# Tuning a nanobody against an ABM domain protein

The target was an ABM domain-containing protein from Gammaproteobacteria.

Target sequence: MNNQIVCVATFVAKPGKADELSKAIQCLLEPTRREAGCLRYELNQSLENPHLFTMVEKFKSQADFDLHGAQPYLEHFRNTALKNLVESASVVLYQEIA

Starting nanobody (VHH): QVQLVESGGGSVQAGGSLRLSCAASGSPIRSRDVGWFRQAPGKEREGVAALASRLDIAYYANSVKGRFTVSLDNAKNTVYLQMNSLKPEDTALYYCAAVRLNQPLTDVNVEFDYWGQGTQVTVSA

The site on the target combined a helical part (Q62, F65, D66, H68, G69, A70, L74, E75, R78, L82) with a strand part (F11 and A89 through L93). Numbering runs sequentially along each chain and follows no antibody scheme. All structures and outcomes were computed rather than measured, so read every effect on binding as a prediction.

## CDR2 and CDR3

For R54G in CDR2, the model expected binding to fall. Neither the start nor this variant could be placed reliably on the target, so contacts could not explain the drop. The start remained the best design so far.

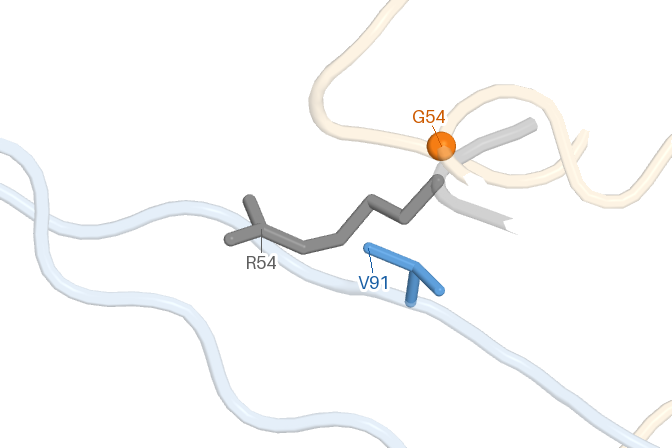
R54G near target V91, with the old binder laid onto the new pose (old side chain gray, new one orange, target residues blue). Here and below, any dashes link polar atoms that lie close in one sampled model; the discussion ignores those that don't recur across predictions.

Basically, V99I/Q103E in CDR3 pushed predicted binding sharply upward. The nanobody now took up a definite position, although I99 made no lasting target contact and E103 only grazed target V91 and V92. Those contacts hardly explained the gain, and neither change could be credited alone. Both were carried forward.

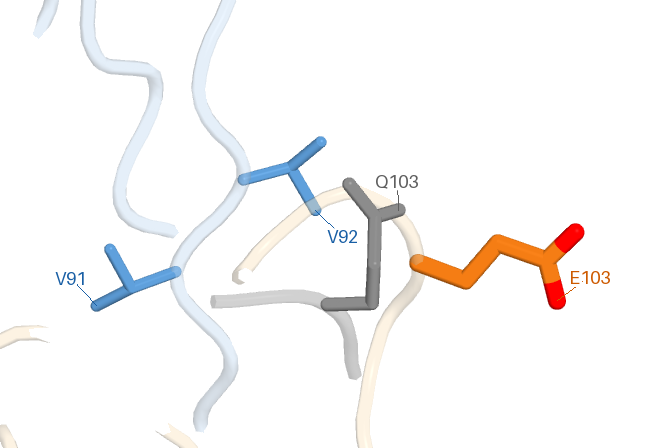
Q103E beside target V91 and V92.

## The loops across the helices and strand

The predicted outcome of S31L/R54E for engagement of the target was a large loss. In CDR1, S31 had rested against target F65 and hydrogen-bonded to D66. Binder R54 had lain against target F65 and V91, with a hydrogen bond to the F65 backbone and another from its own backbone to R78. The variant had no dependable pose, and either change could have been responsible.

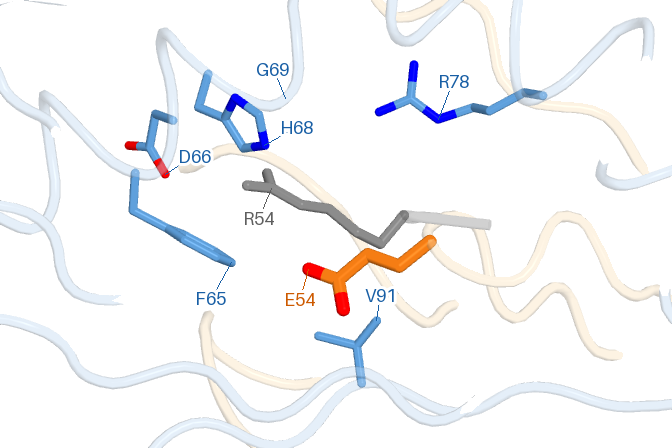
R54E laid onto the earlier design's pose, with target F65, D66, H68, G69, R78 and V91.

The verdict on P28K/S31N was a badly impaired binder in the model. Both original residues had touched target D66, and no convincing complex remained without them. Losing proline may have loosened CDR1, or asparagine may have been too long for serine's hydrogen bond.

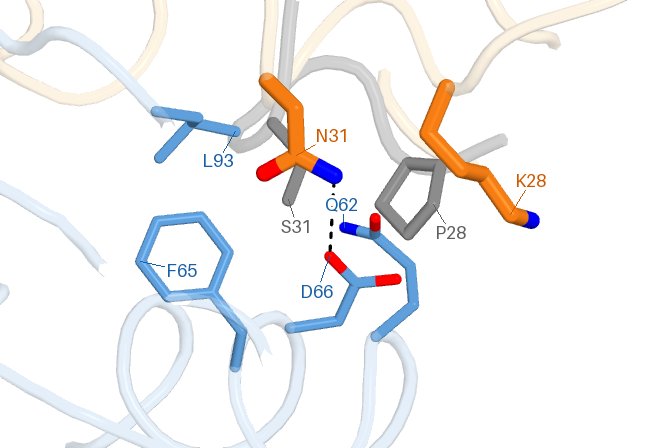
P28K and S31N with target Q62, F65, D66 and L93.

Y59Q was predicted to destabilize the complex severely. This CDR2 tyrosine had only brushed target A89, yet the nanobody's placement became uncertain. The ring may have supported the binder's own structure, but its target contact did not account for the result.

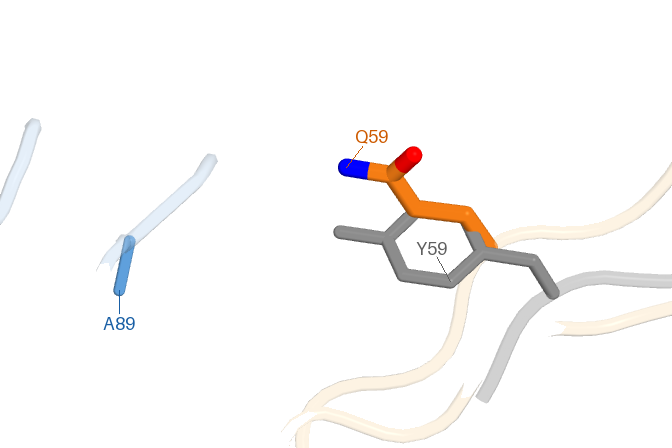
Y59Q next to target A89.

For S31N/E103K, the model expected binding to fall steeply. The variant replaced the serine bonded to target D66, reversed a charge beside target V91 and V92, and lost its defined pose. S31N had again come with a partner, so its share was unknown.

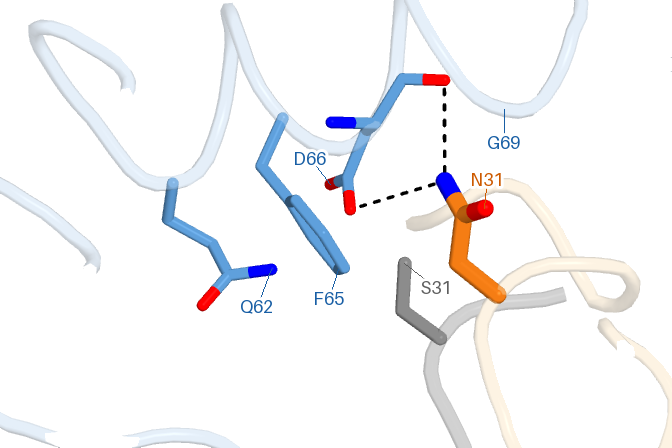
S31N with target Q62, F65, D66 and G69.

Basically, E103R alone pushed predicted binding far downward, leaving no reliable placement. Binder E103 had formed no salt bridge with the target, so its light contacts offered little explanation. A long, positive side chain may have disturbed the loop's shape or the overall charge balance.

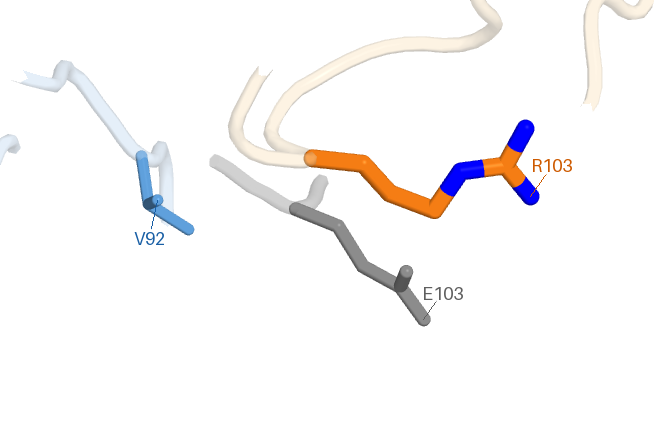
E103R laid onto the earlier design's pose, beside target V92.

The computed outcome of L55K was a large loss of engagement. In CDR2, L55 had nestled against target L82, A89, S90 and V91, a mostly nonpolar patch. Burying a charge there would be costly, which probably explained why the variant found no settled pose.

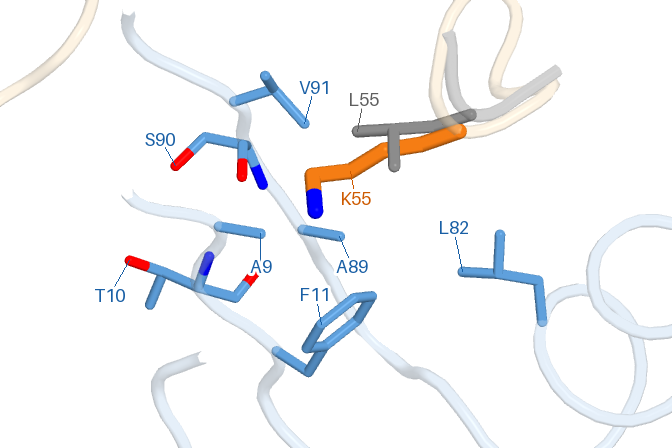
L55K laid onto the earlier design's pose, with target residues including F11, L82, A89, S90 and V91.

For R30Y/E103V, the modelled verdict was a much weaker binder. Binder R30 had formed a salt bridge with target E75 while lying against the like-charged R78. Y30 instead met target D66, G69 and A70 and hydrogen-bonded to the D66 backbone, while V103 stayed marginal. Elsewhere, binder D56 traded an unfavorable approach to target E75 for a salt bridge with K83, but binder R54 and P104 lost their contacts with target V91 and S90, respectively. The new interactions apparently did not make up for the losses.

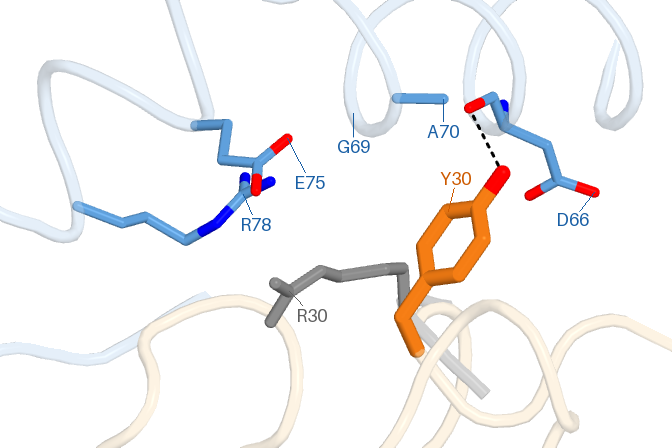
R30Y among target D66, G69, A70, E75 and R78.

S31R/E103D strongly destabilized the predicted complex, and no clear pose survived. Arginine may have been too bulky for serine's place against target F65 and D66. Aspartate kept the charge at binder position 103, though its shorter reach could also have mattered.

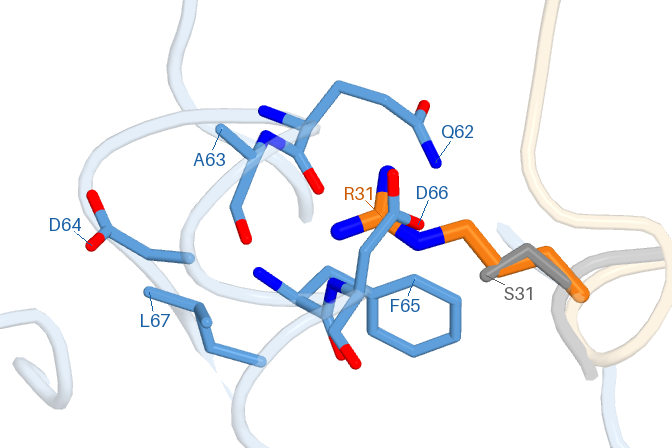
S31R laid onto the earlier design's pose, with target Q62 through L67.

For N102D, the model expected binding to fall a long way. Binder N102 had skimmed target V92, whereas D102 leaned on target Y94, and binder R54 gained a hydrogen bond to the target V91 backbone. In CDR1, however, P28 lost target D66 and R30 lost its salt bridge to target E75. The binder seemed to have shifted toward the strand at the helices' expense. V99I/Q103E was still the best design so far.

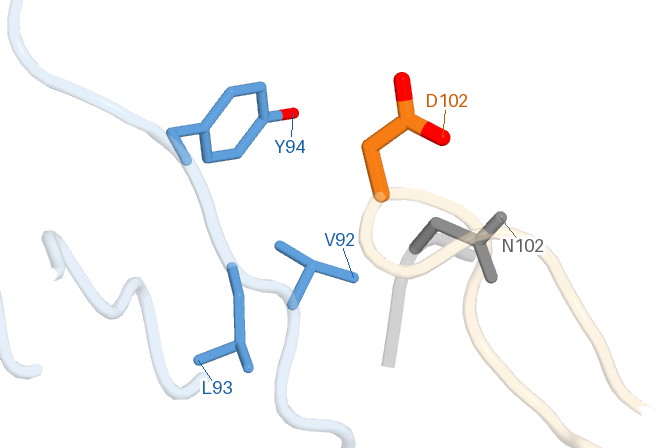
N102D with target V92, L93 and Y94.

## CDR2 between helix and strand

Basically, R54F pushed predicted binding upward. Phenylalanine gave up arginine's hydrogen bond to the target F65 backbone but kept the contacts with F65 and V91, added G69 and L74, and retained the main-chain bond to R78. Binder I57 also reached target L82, and binder D56 no longer sat close to target E75. An aromatic ring plausibly suited this greasy surface better than a charge did. R54F was carried forward.

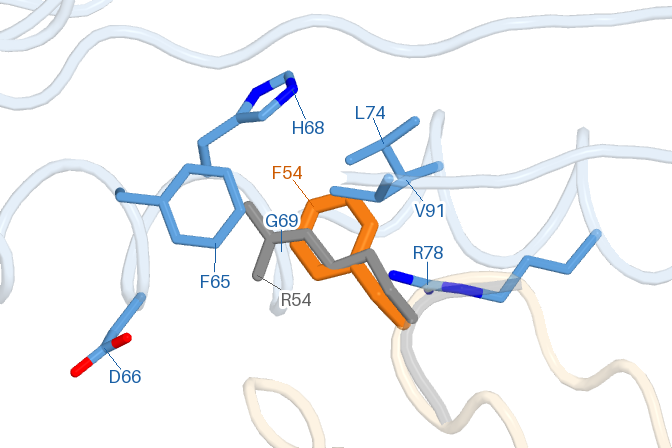
R54F among target F65, D66, H68, G69, L74, R78 and V91.

The predicted outcome of F54Y/E103Q for engagement was a loss. Tyrosine kept most of phenylalanine's contacts but missed target L74, while Q103 only skirted the strand. The added hydroxyl may have fitted the nonpolar surroundings poorly, but removing the CDR3 charge could equally have contributed.

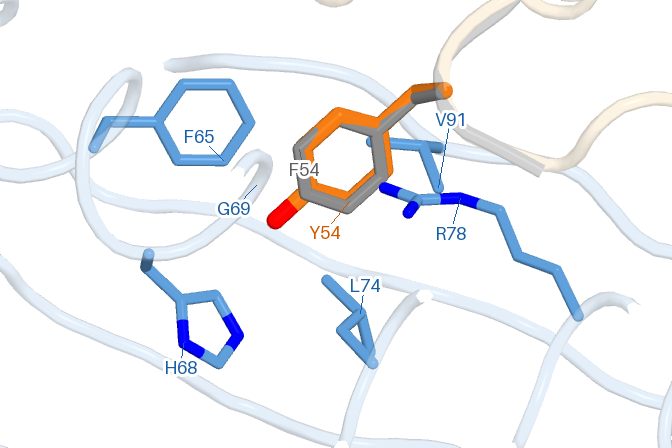
F54Y with target F65, H68, G69, L74, R78 and V91.

## CDR1 at the helices, CDR3 at the strand

The verdict on R30T/N102M was a heavily impaired binder, as modelled. T30 had no persistent target contact, so the salt bridge to target E75 was gone, and binder I57 also left target L82. M102 merely brushed target V92 and L93.

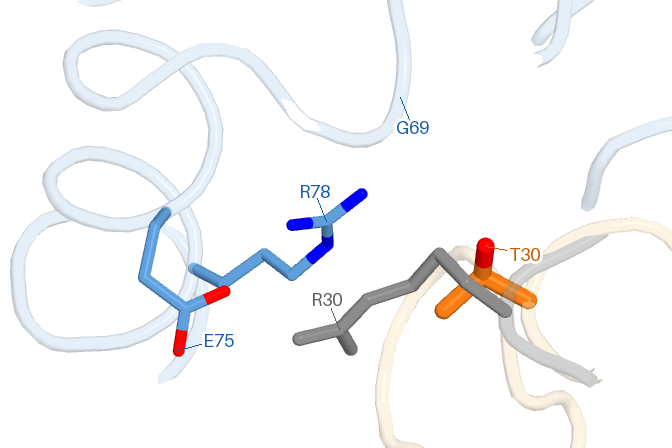
R30T with target G69, E75 and R78.

R30G was predicted to destabilize the complex greatly, leaving no trustworthy pose. This isolated binder position 30. The missing salt bridge to target E75 was a likely cause, consistent with the tyrosine and threonine variants, though glycine's flexibility may have added to it.

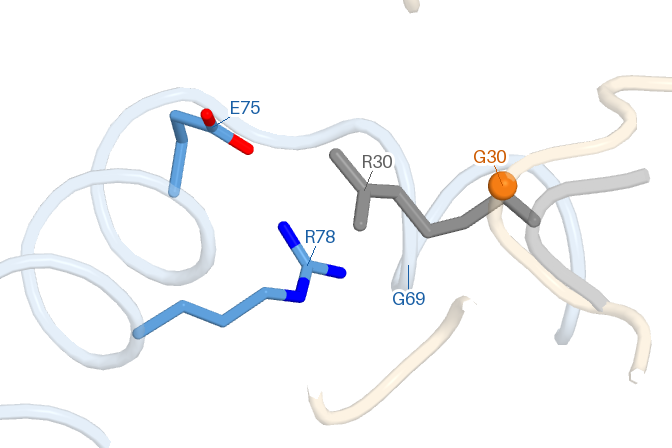
R30G with target G69, E75 and R78.

For N102T, the model expected binding to hold. Like asparagine, threonine stayed at the fringe, lightly touching target V92 and now L93. A small, neutral polar residue seemed acceptable where aspartate had not been. The change was not kept.

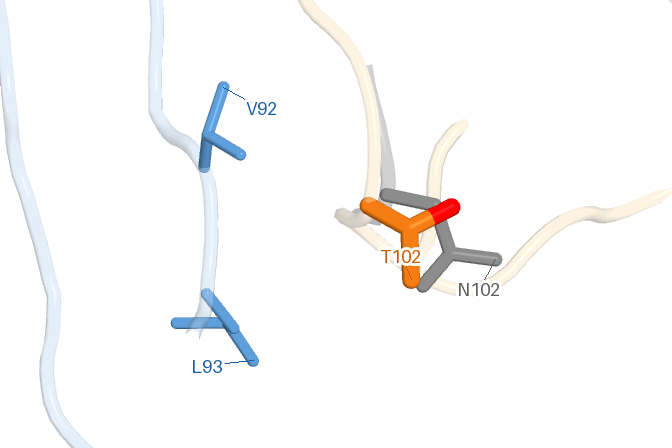
N102T beside target V92 and L93.

Basically, I29L/R32Y pushed computed binding upward. Neither CDR1 position held a steady target contact before or after, so direct contacts did not explain the gain. One or both changes may have helped position the intervening R30 and S31. This became the best design so far.

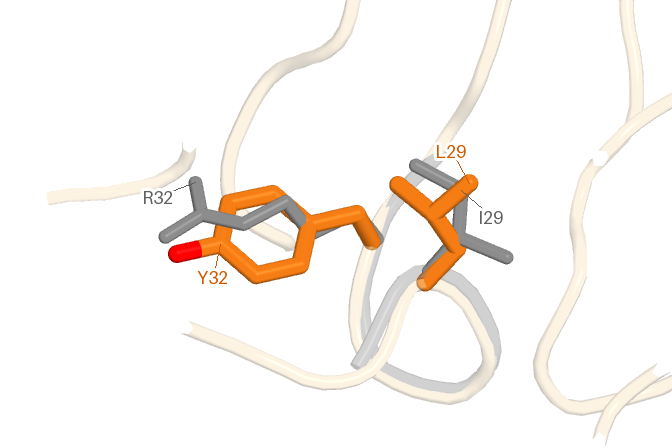
I29L and R32Y, with no target residue close enough to be drawn.

The predicted outcome of S31G was a large loss of engagement. Glycine gave up the packing against target F65 and the hydrogen bond to D66, keeping only a faint touch on the latter. This suggested that serine's side chain mattered in itself, in keeping with the paired variants that had put larger residues there.

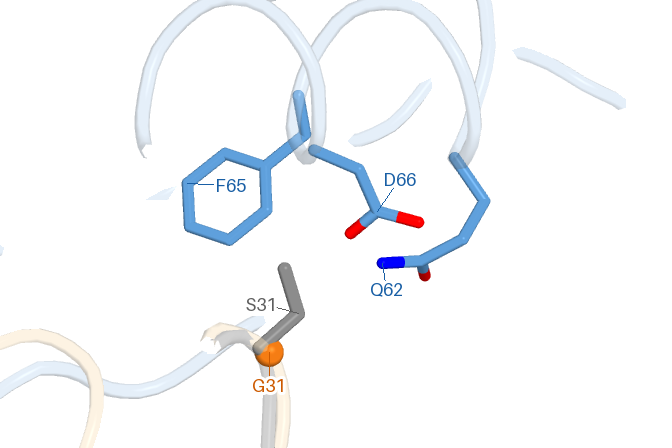
S31G with target Q62, F65 and D66.

## The patch around target F65 and V91

For F54S/L101T, the model's verdict was a far poorer binder, with no well-defined placement. Binder F54 and L101 had both covered target F65 and V91, and L101 had also packed against target L93 and shared a backbone-to-backbone hydrogen bond with it. Two smaller, polar residues probably left this patch poorly covered, though their effects could not be separated.

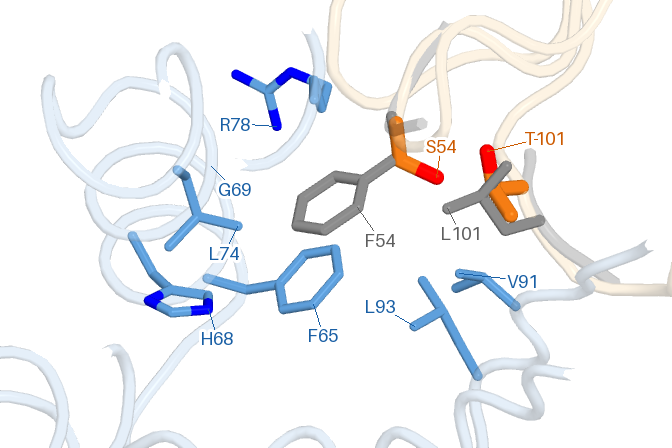
F54S and L101T with target F65, H68, G69, L74, R78, V91 and L93.

## What this target wants

The best design overall carried I29L/R32Y/R54F/V99I/Q103E and was predicted to bind far better than the start, with a confidently modelled interface.

Final sequence: QVQLVESGGGSVQAGGSLRLSCAASGSPLRSYDVGWFRQAPGKEREGVAALASFLDIAYYANSVKGRFTVSLDNAKNTVYLQMNSLKPEDTALYYCAAIRLNEPLTDVNVEFDYWGQGTQVTVSA

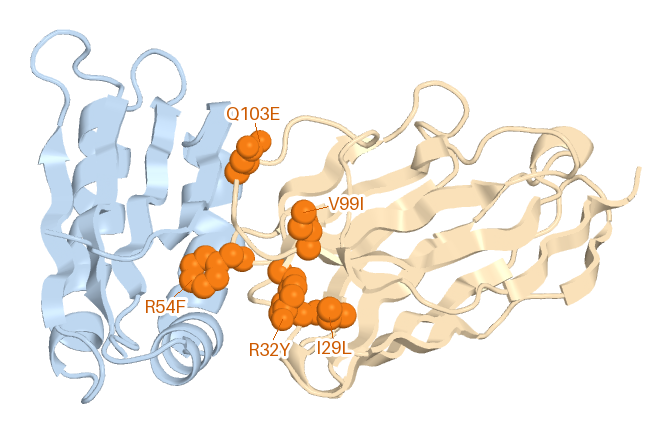
The whole final complex, target pale blue and binder pale orange, with side chains that differ from the start as orange spheres.

The predictions favored a nonpolar center. Binder F54 and L101 covered target F65 and V91, while binder L55 and I57 met target L82 and A89, with L55 also reaching F11. Along the strand, binder L101 paired its backbone with target L93, and binder P104 lay against target S90 and V92.

At the helices, they favored specific polar partners: arginine at binder position 30 for target E75, and serine at 31 for target D66, with binder P28 alongside. They also favored the binder pairs L29/Y32 and I99/E103, tyrosine at 59, and asparagine or threonine at 102, despite little or no target contact.

The changes to avoid, by these predictions, were lysine at binder position 55, aspartate at 102, a positive charge at 103, any of the tested replacements for R30, S31 or Y59, and probably small or acidic residues at 54 and a small polar one at 101.